Mutating a minibinder against a four helix bundle protein

The target is a four helix bundle protein from Bacteroidota.

Target sequence: MKLEELNIYKSADEISDTIWSIVETWDYYKKDTLGKQLVRAADSISANIAEGYGRFFFKENRNFCSYSRGSLLETKNWLGKAFRRKMISNETYNSLIADLDSLHKSLNGYIKYIKQQASDKKPSKPIS

Starting binder sequence: MDRSKLSKKELERLELKEEYDWQMKKIEKQFKDNNMLSDPAYRDFFEFMTAALYRNFVEEWKKI

Predicted starting complex, target first:
């Protein structure tokens, strides 16, 4: 499957597009302060998934799913501030948090997978 | 299969495929044993992992 077809990527990308559309309606001061931080953090979620897709089993063993989780938590932080500062509605906030929580659970699948790998054999074959 | 009759290129490709098959079976078993495939969120991650593994296999295959 191509990256753009994967539900984990599409979910992250759709969330970032939704956040972009919200921030686009804000006045200049809000865009230039909180908006910059929020958009950067939201865009980083899908960007880190994309990098992980390209490198997950390649020569470089990098945990890009953990970086995506970090960006996701940062996005929730900025959304929380936007909500408390009355910059988004209760409905918009709750919908975005629900989407981010579902995506967060998907990204936690990596942590669960890594923990189970602790008992796995090295990737070598018997010599026949 | 008699590995001693394979060329170096053929042997490297066979070993790569065996590693791919091993890793795929491990991912499938891990998700199944932990009942993760019943949850859509974990199925999304399974989809990501299996697609990334196949992509890596194809890239390594091309180098041989």
């Amino acid at each position: 499957m191509k990256l753009e077809e994967l539900n984990i990527y599409k979910s992250a990308d759709e969330i970032s597009d939704t956040i972009w559309s919200i921030v686009e309606t804000w006045d200049y001061y809000k865009k230039d302060t909180l908006g910059k931080q929020l958009v950067r953090a939201a865009d980083s979620i899908s960007a880190n998934i994309a990098e992980g897709y390209g490198r997950f089993f390649f020569k470089e063993n990098r945990n890009f799913c953990s970086y995506s989780r970090g960006s996701l938590l940062e996005t929730k932080n900025w959304l929380g501030k936007a909500f408390r500062r009355k910059m988004i509605s209760n409905e918009t906030y709750n919908s975005l948090i629900a989407d981010l929580d579902s995506l967060h659970k998907s990204l936690n699948g990596y942590i669960k997978y890594i923990k189970q790998q602790a008992s796995d054999k090295k990737p070598s074959k018997p010599i026949s | 299969m008699d590995r001693s009759k394979l060329s170096k290129k053929e042997l490297e490709r066979l070993e790569l495929k065996e590693e791919y098959d091993w890793q795929m079976k491990k991912i499938e078993k891990q998700f199944k044993d932990n009942n993760m495939l019943s949850d859509p969120a974990y199925r999304d991650f399974f989809e990501f992992m299996t697609a990334a593994l196949y992509r890596n296999f194809v890239e390594e295959w091309k180098k041989i």

All structures and outcomes here are computed predictions, untested by experiment.

Do E to Y at position 19 and I to Y at position 27 leave the binder holding the target better or worse than the parent, meaning the best binder so far?

Prediction: Worse. In the binder's first helix, E19 has no steady partner, while I27 rests against target Y113. The variant cannot be placed reliably on the target, and either tyrosine could be responsible. The starting design remains the parent.

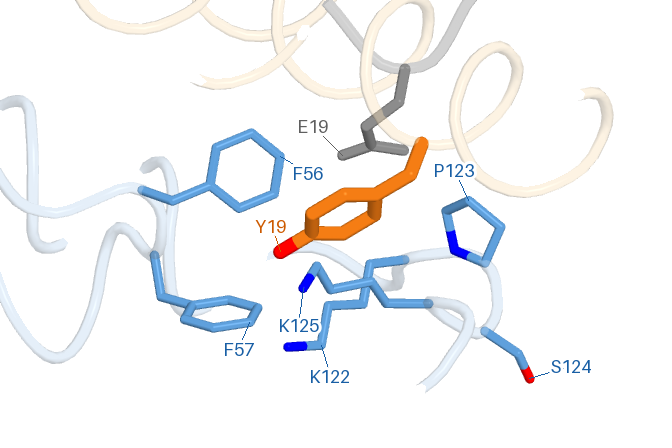
E to Y at position 19 near target F57 and K122, with the old side chain gray, the new orange and target residues blue. Dashes in these pictures mark polar contacts in a single prediction; the discussion ignores those that don't recur across predictions.

Would L to W at position 53 and E to M at position 60 disrupt binding?

Prediction: No, binding looks undisturbed. In the second helix, binder L53 touches target F57, whereas tryptophan reaches target F56, F58 and Y113. Methionine firms up a glancing contact with target F58. The added nonpolar contact brings no clear benefit, and neither mutation is kept.

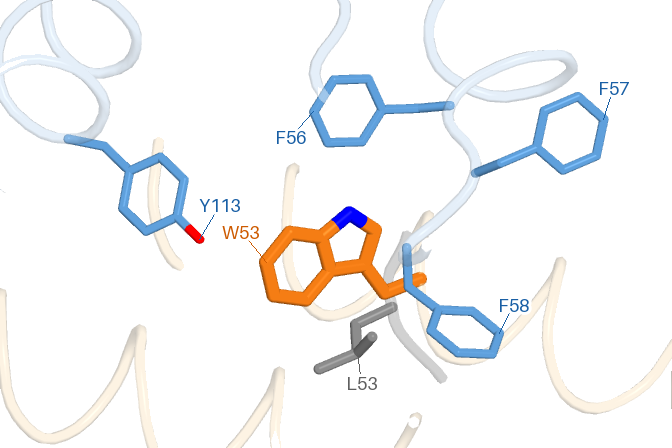
L to W at position 53, beside target F56, F57, F58 and Y113.

How does M to Q at position 36 compare with the parent?

Prediction: It probably underperforms. Binder M36, in the loop between the helices, lies against target K112. Glutamine leaves the binding arrangement uncertain, perhaps because a polar amide suits lysine's hydrocarbon stem less well. Methionine stays.

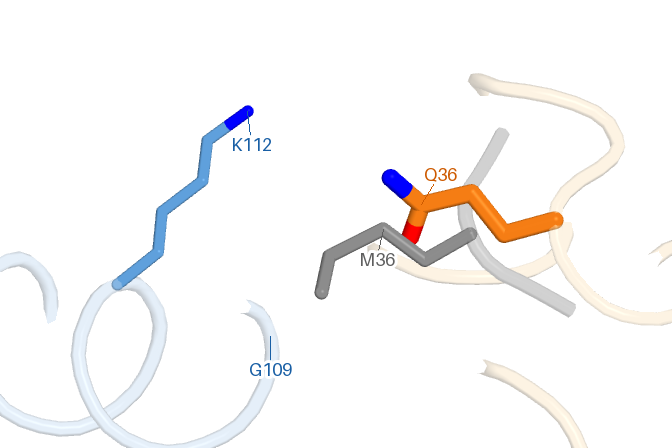
M to Q at position 36, beside target G109 and K112.

With M to I at position 49 and A to Y at position 51, does the binder hold more tightly?

Prediction: No, binding is weaker. In the second helix, binder M49 meets target F56 and Y113, and binder A51 meets target L6. No dependable complex emerges for the variant. Either the branched isoleucine or the bulky tyrosine may fit poorly, and both are dropped.

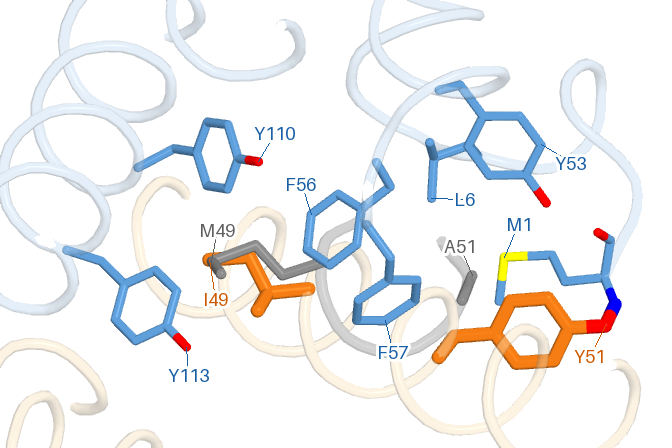
M to I at position 49 and A to Y at position 51, near target L6, F56 and Y113.

Should we worry that Y to D at position 42 might harm binding?

Prediction: Yes, binding is expected to worsen. Binder Y42, early in the second helix, covers target K105 and G109. Aspartate gives no trustworthy placement, suggesting that a negative charge near the lysine cannot replace what tyrosine provides. The parent stands.

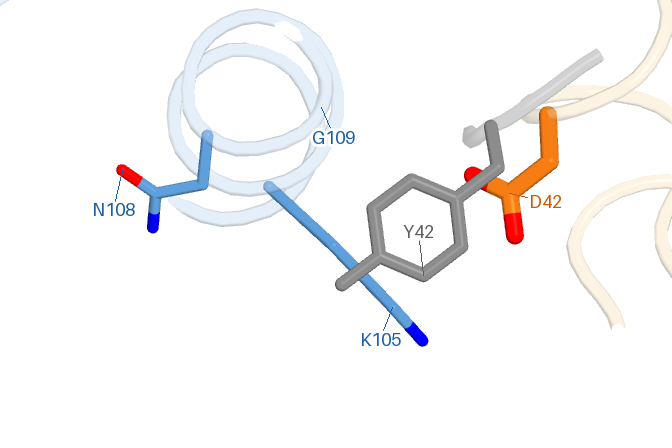
Y to D at position 42, overlaid on the parent's pose near target K105 and G109.

Do D to E at position 39 and R to Y at position 55 leave the binder with a stronger or weaker hold on the target than the parent has?

Prediction: Stronger. In the loop, the longer glutamate preserves the salt bridge to target K105. In the second helix, tyrosine keeps arginine's contact with target Y53 but gives up its packing and backbone hydrogen bond with target G54. Elsewhere, binder Q30 and N56 gain hydrogen bonds to target D120 and the target Y53 backbone, respectively. Longer reach or aromatic packing may help, but their effects cannot be separated. Both mutations enter the parent.

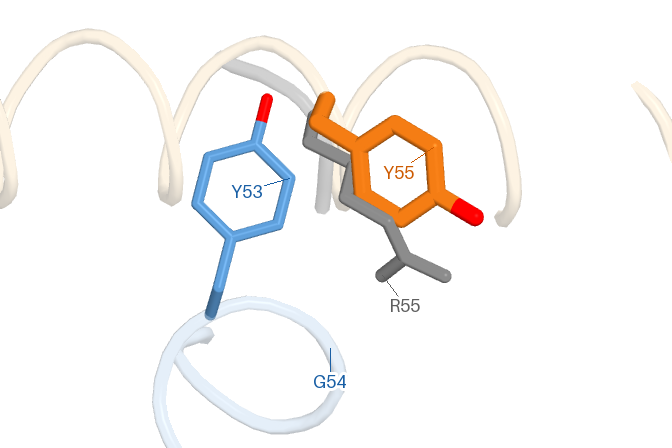
R to Y at position 55, beside target Y53 and G54.

Would A to G at position 51 and L to A at position 53 disrupt binding?

Prediction: Yes, severely. In the second helix, binder A51 touches target L6, and binder L53 lies against target F56 and F57. The trimmed variant finds no convincing fit. Both mutations remove nonpolar surface, and glycine can also loosen a helix, so either could contribute. Neither is retained.

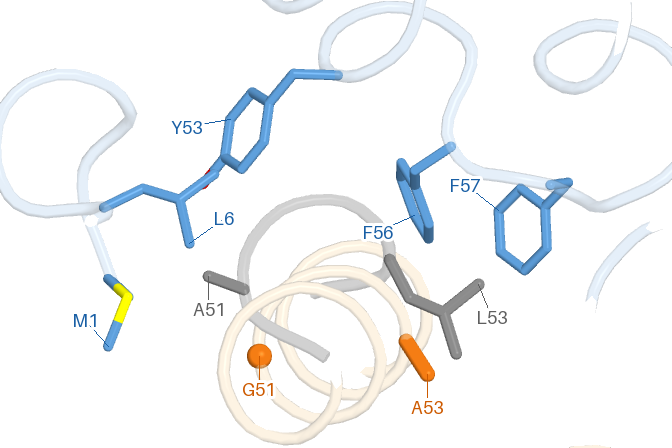
A to G at position 51 and L to A at position 53, near target L6, F56 and F57.

How does the binder fare with Y to F at position 20 and Y to E at position 55?

Prediction: It probably falls short of the parent. Binder Y20, in the first helix, only grazes target F57, while binder Y55 leans on target Y53. Losing that aromatic pairing is a plausible cost, though the variant's placement is uncertain and neither mutation is tested alone. Both tyrosines stay.

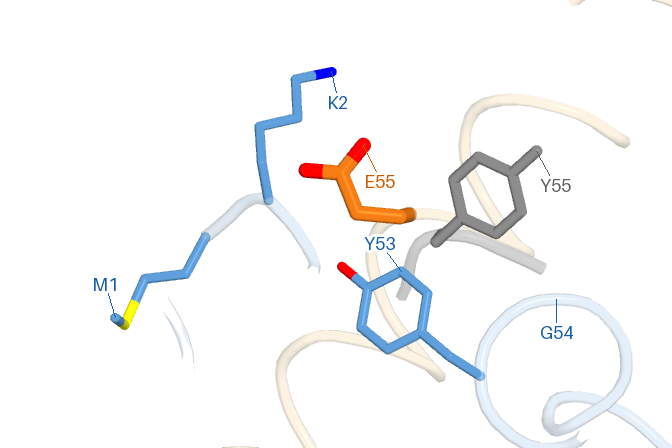
Y to E at position 55, near target Y53 and G54.

Does F to V at position 57 make the binder grip more tightly?

Prediction: No, binding is essentially unchanged. The binder's F57, in the second helix, has no lasting contact, whereas valine touches target F58. Meanwhile binder E19 and W22 lose target K122, and binder F48 loses target L6, possibly offsetting the gain. The parent is unchanged.

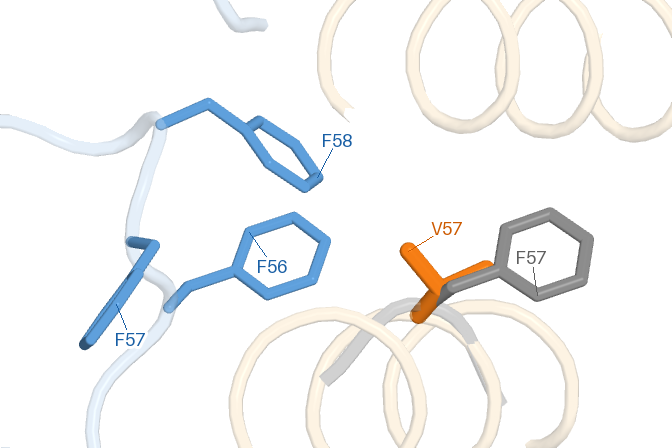
F to V at binder position 57, near target F56, F57 and F58.

Is there reason to fear M to N at position 36?

Prediction: Yes, binding should worsen greatly. In this parent the loop methionine contacts target G109 and K112, and asparagine yields no reliable complex. Together with the glutamine result, this suggests that the site prefers a long nonpolar side chain to an amide. Methionine is retained.

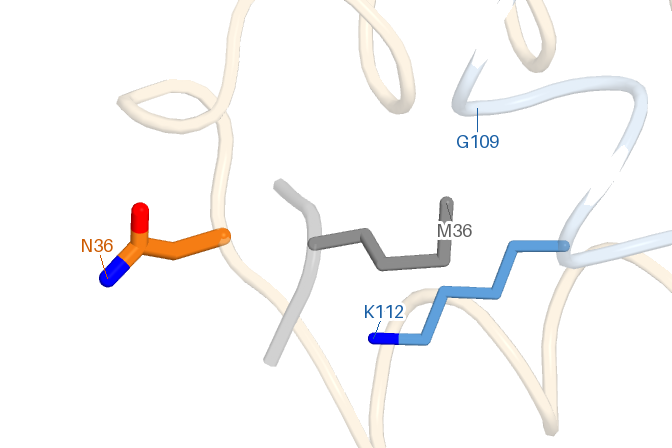
M to N at position 36, overlaid on the parent's pose near target G109 and K112.

Is the binder's grip on the target better or worse after W to Y at position 22?

Prediction: Neither; it looks about equal. Binder W22, in the first helix, lies along target K121, K122 and P123, while the smaller tyrosine makes no steady contact. That patch near the target's tail therefore seems to contribute little. The parent keeps tryptophan.

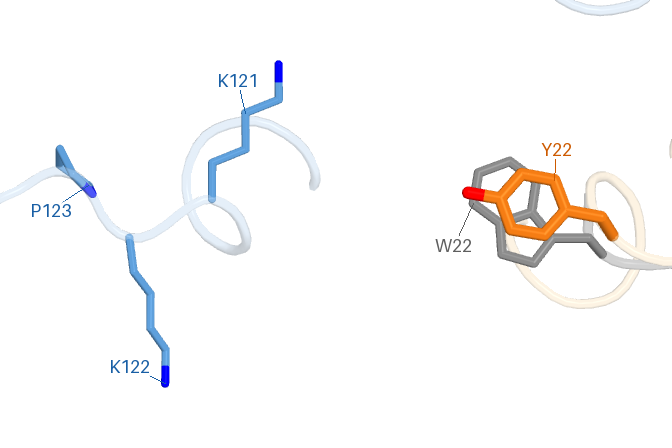
W to Y at position 22, near target K121, K122 and P123.

Would Q to F at position 30 and E to Q at position 60 disrupt binding?

Prediction: No, they enhance it. In the first helix, phenylalanine gives up glutamine's hydrogen bond to target D120, keeps target Y113 and Q116, and adds target K112. A ring may suit this surface of aromatic and long side chains. Binder Q60 settles against target F58, which glutamate only brushes. Binder N34 also gains a hydrogen bond to target K112, which binder M36 no longer touches. Both mutations carry forward, with the credit unresolved.

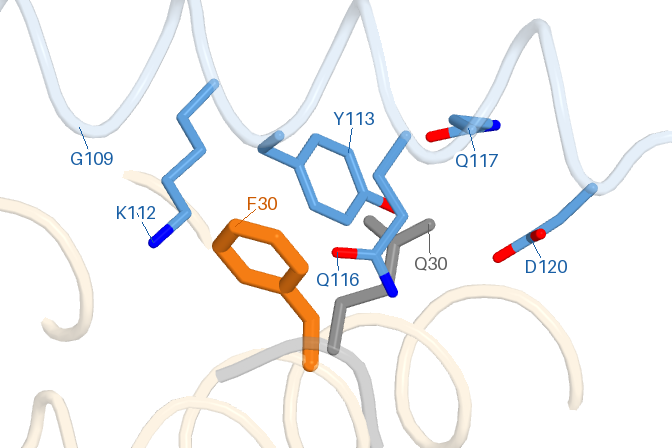
Q to F at position 30, beside target K112, Y113 and Q116.

How does A to V at position 52 measure up against the parent?

Prediction: It probably underperforms by a wide margin. Binder A52, in the second helix, tucks its methyl group against target Y53 and F56. Valine leaves no credible placement, most likely because its branched side chain lacks room beside those rings. Alanine stays.

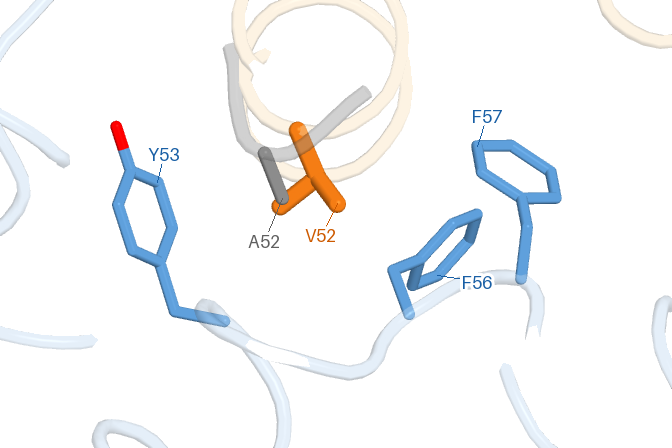
A to V at position 52, beside target Y53, F56 and F57.

Do E to I at position 47 and A to I at position 51 give tighter binding?

Prediction: No, it is weaker. In the second helix, position 47 only skims target M1 and L6 with either side chain. Isoleucine at 51 keeps alanine's contact with target L6 and adds target M1 and Y53. These contacts do not explain the decline, and both mutations are dropped.

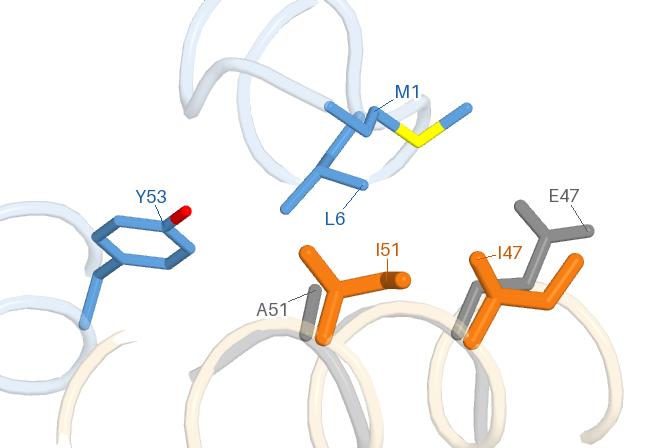
E to I at position 47 and A to I at position 51, near target M1, L6 and Y53.

Should K to A at position 26 and Y to F at position 42 worry us?

Prediction: Yes, binding is expected to be far worse. Binder K26, in the first helix, scarcely reaches target Y113 and Q117, while binder Y42 sits against target K105 and G109. The variant cannot be positioned with confidence. The tyrosine's hydroxyl may matter, but so may the lysine, and the parent keeps both.

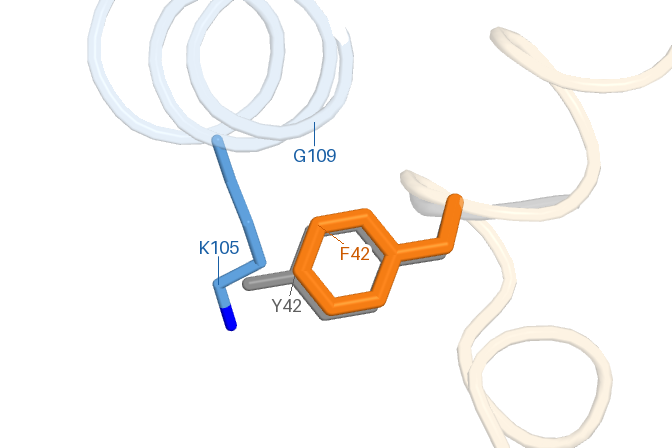
Y to F at position 42, beside target K105 and G109.

With E to I at position 47 and N to W at position 56, does the binder hold the target better or worse than the parent does?

Prediction: Neither; binding looks much the same. Position 47 again only skims target M1 and L6. Further along the second helix, tryptophan trades asparagine's hydrogen bond to the target Y53 backbone for one to the target F57 backbone, and extends its packing from target F57 to F58. The larger footprint offers no evident advantage, so the parent stands.

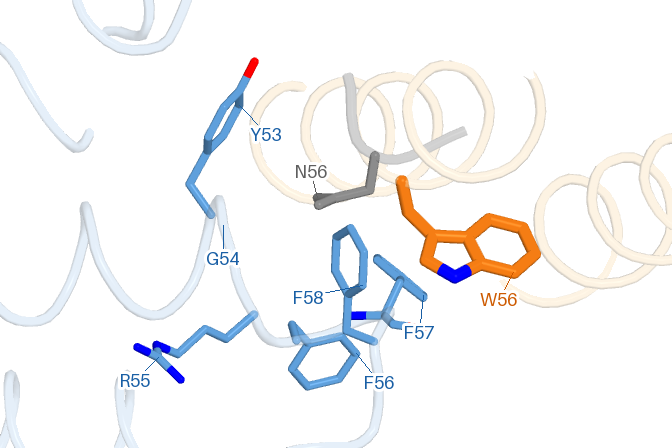
N to W at position 56, near target Y53, F57 and F58.

Would A to I at position 41 and N to G at position 56 disrupt binding?

Prediction: Yes, binding suffers. At the start of the second helix, isoleucine retains alanine's contact with target K105 and its backbone hydrogen bond to target S106, and adds target S102. Glycine loses the hydrogen bond to target Y53 and most contact with target F57. That loss, or a more flexible helix, could explain the result, though isoleucine may share the blame. Neither is kept.

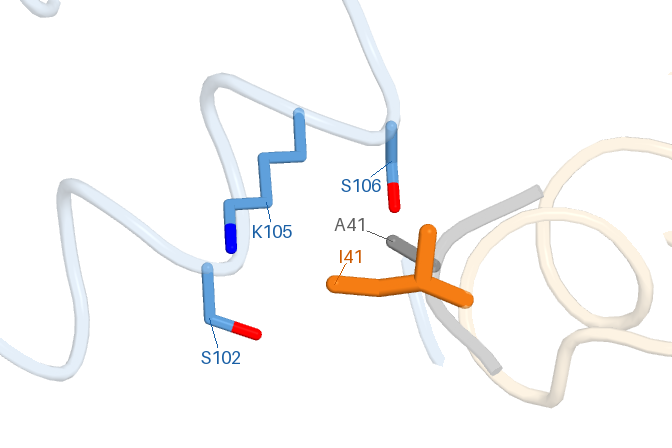
A to I at position 41, beside target S102, K105 and S106.

How does F to L at position 45 compare with the parent?

Prediction: It probably outperforms the parent by a wide margin. Binder F45, in the second helix, rests on target G109 and Y110. Leucine keeps both and also reaches target I8, suggesting that a smaller, more adaptable nonpolar side chain fits better between the target's helices. Elsewhere, binder K26 regains target Q117 and binder Y42 loses target G109. Leucine is kept.

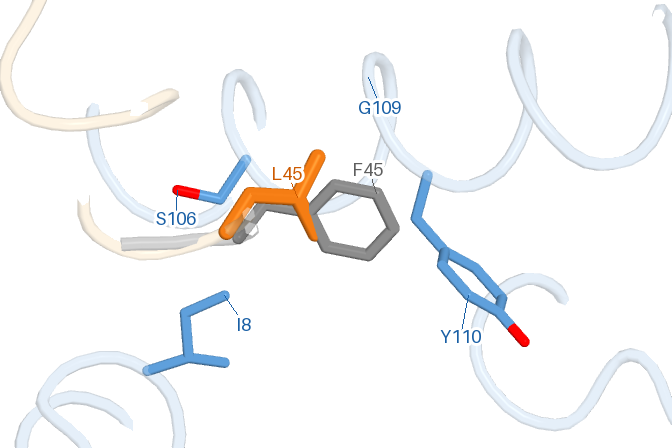
F to L at position 45, beside target I8, G109 and Y110.

The best design overall carries D to E at position 39, R to Y at position 55, Q to F at position 30, E to Q at position 60 and F to L at position 45. It is predicted to bind far better than the start, with a confidently modelled interface.

Final binder sequence: MDRSKLSKKELERLELKEEYDWQMKKIEKFFKDNNMLSEPAYRDLFEFMTAALYYNFVEQWKKI

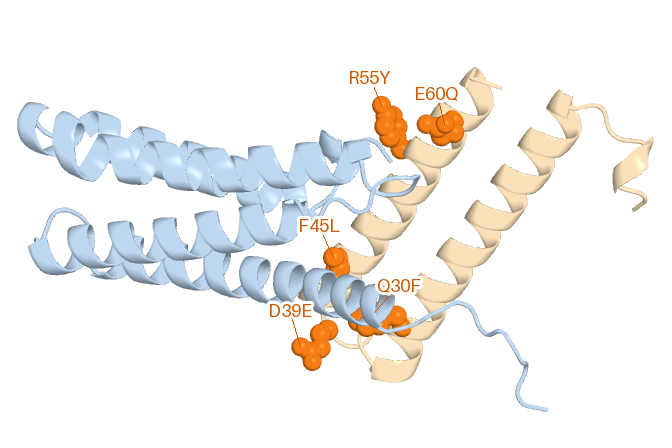
The final complex, with the target pale blue, the binder pale orange and side chains that differ from the start as orange spheres.

What does this target want from a binder? The predictions favor a closely fitted nonpolar face on the second helix. Binder L45 and F48 meet target I8 and its neighbors, while binder M49, A52 and L53 cover the aromatic patch around target Y53, F56 and F57. Size matters here: leucine is preferred to phenylalanine at 45, and alanine to valine at 52.

Around that core, the predictions favor methionine at binder position 36 and tyrosine at 42. On the evidence of paired mutations, they also favor aromatic rings at 30 and 55, facing target Y113 and Y53, glutamate at 39 for target K105, and glutamine at 60 for target F58. They argue against amides at 36, aspartate at 42 and, less directly, replacing alanine at 51 or putting glycine in the second helix. Extra bulk at the edges can add contacts without improving predicted binding.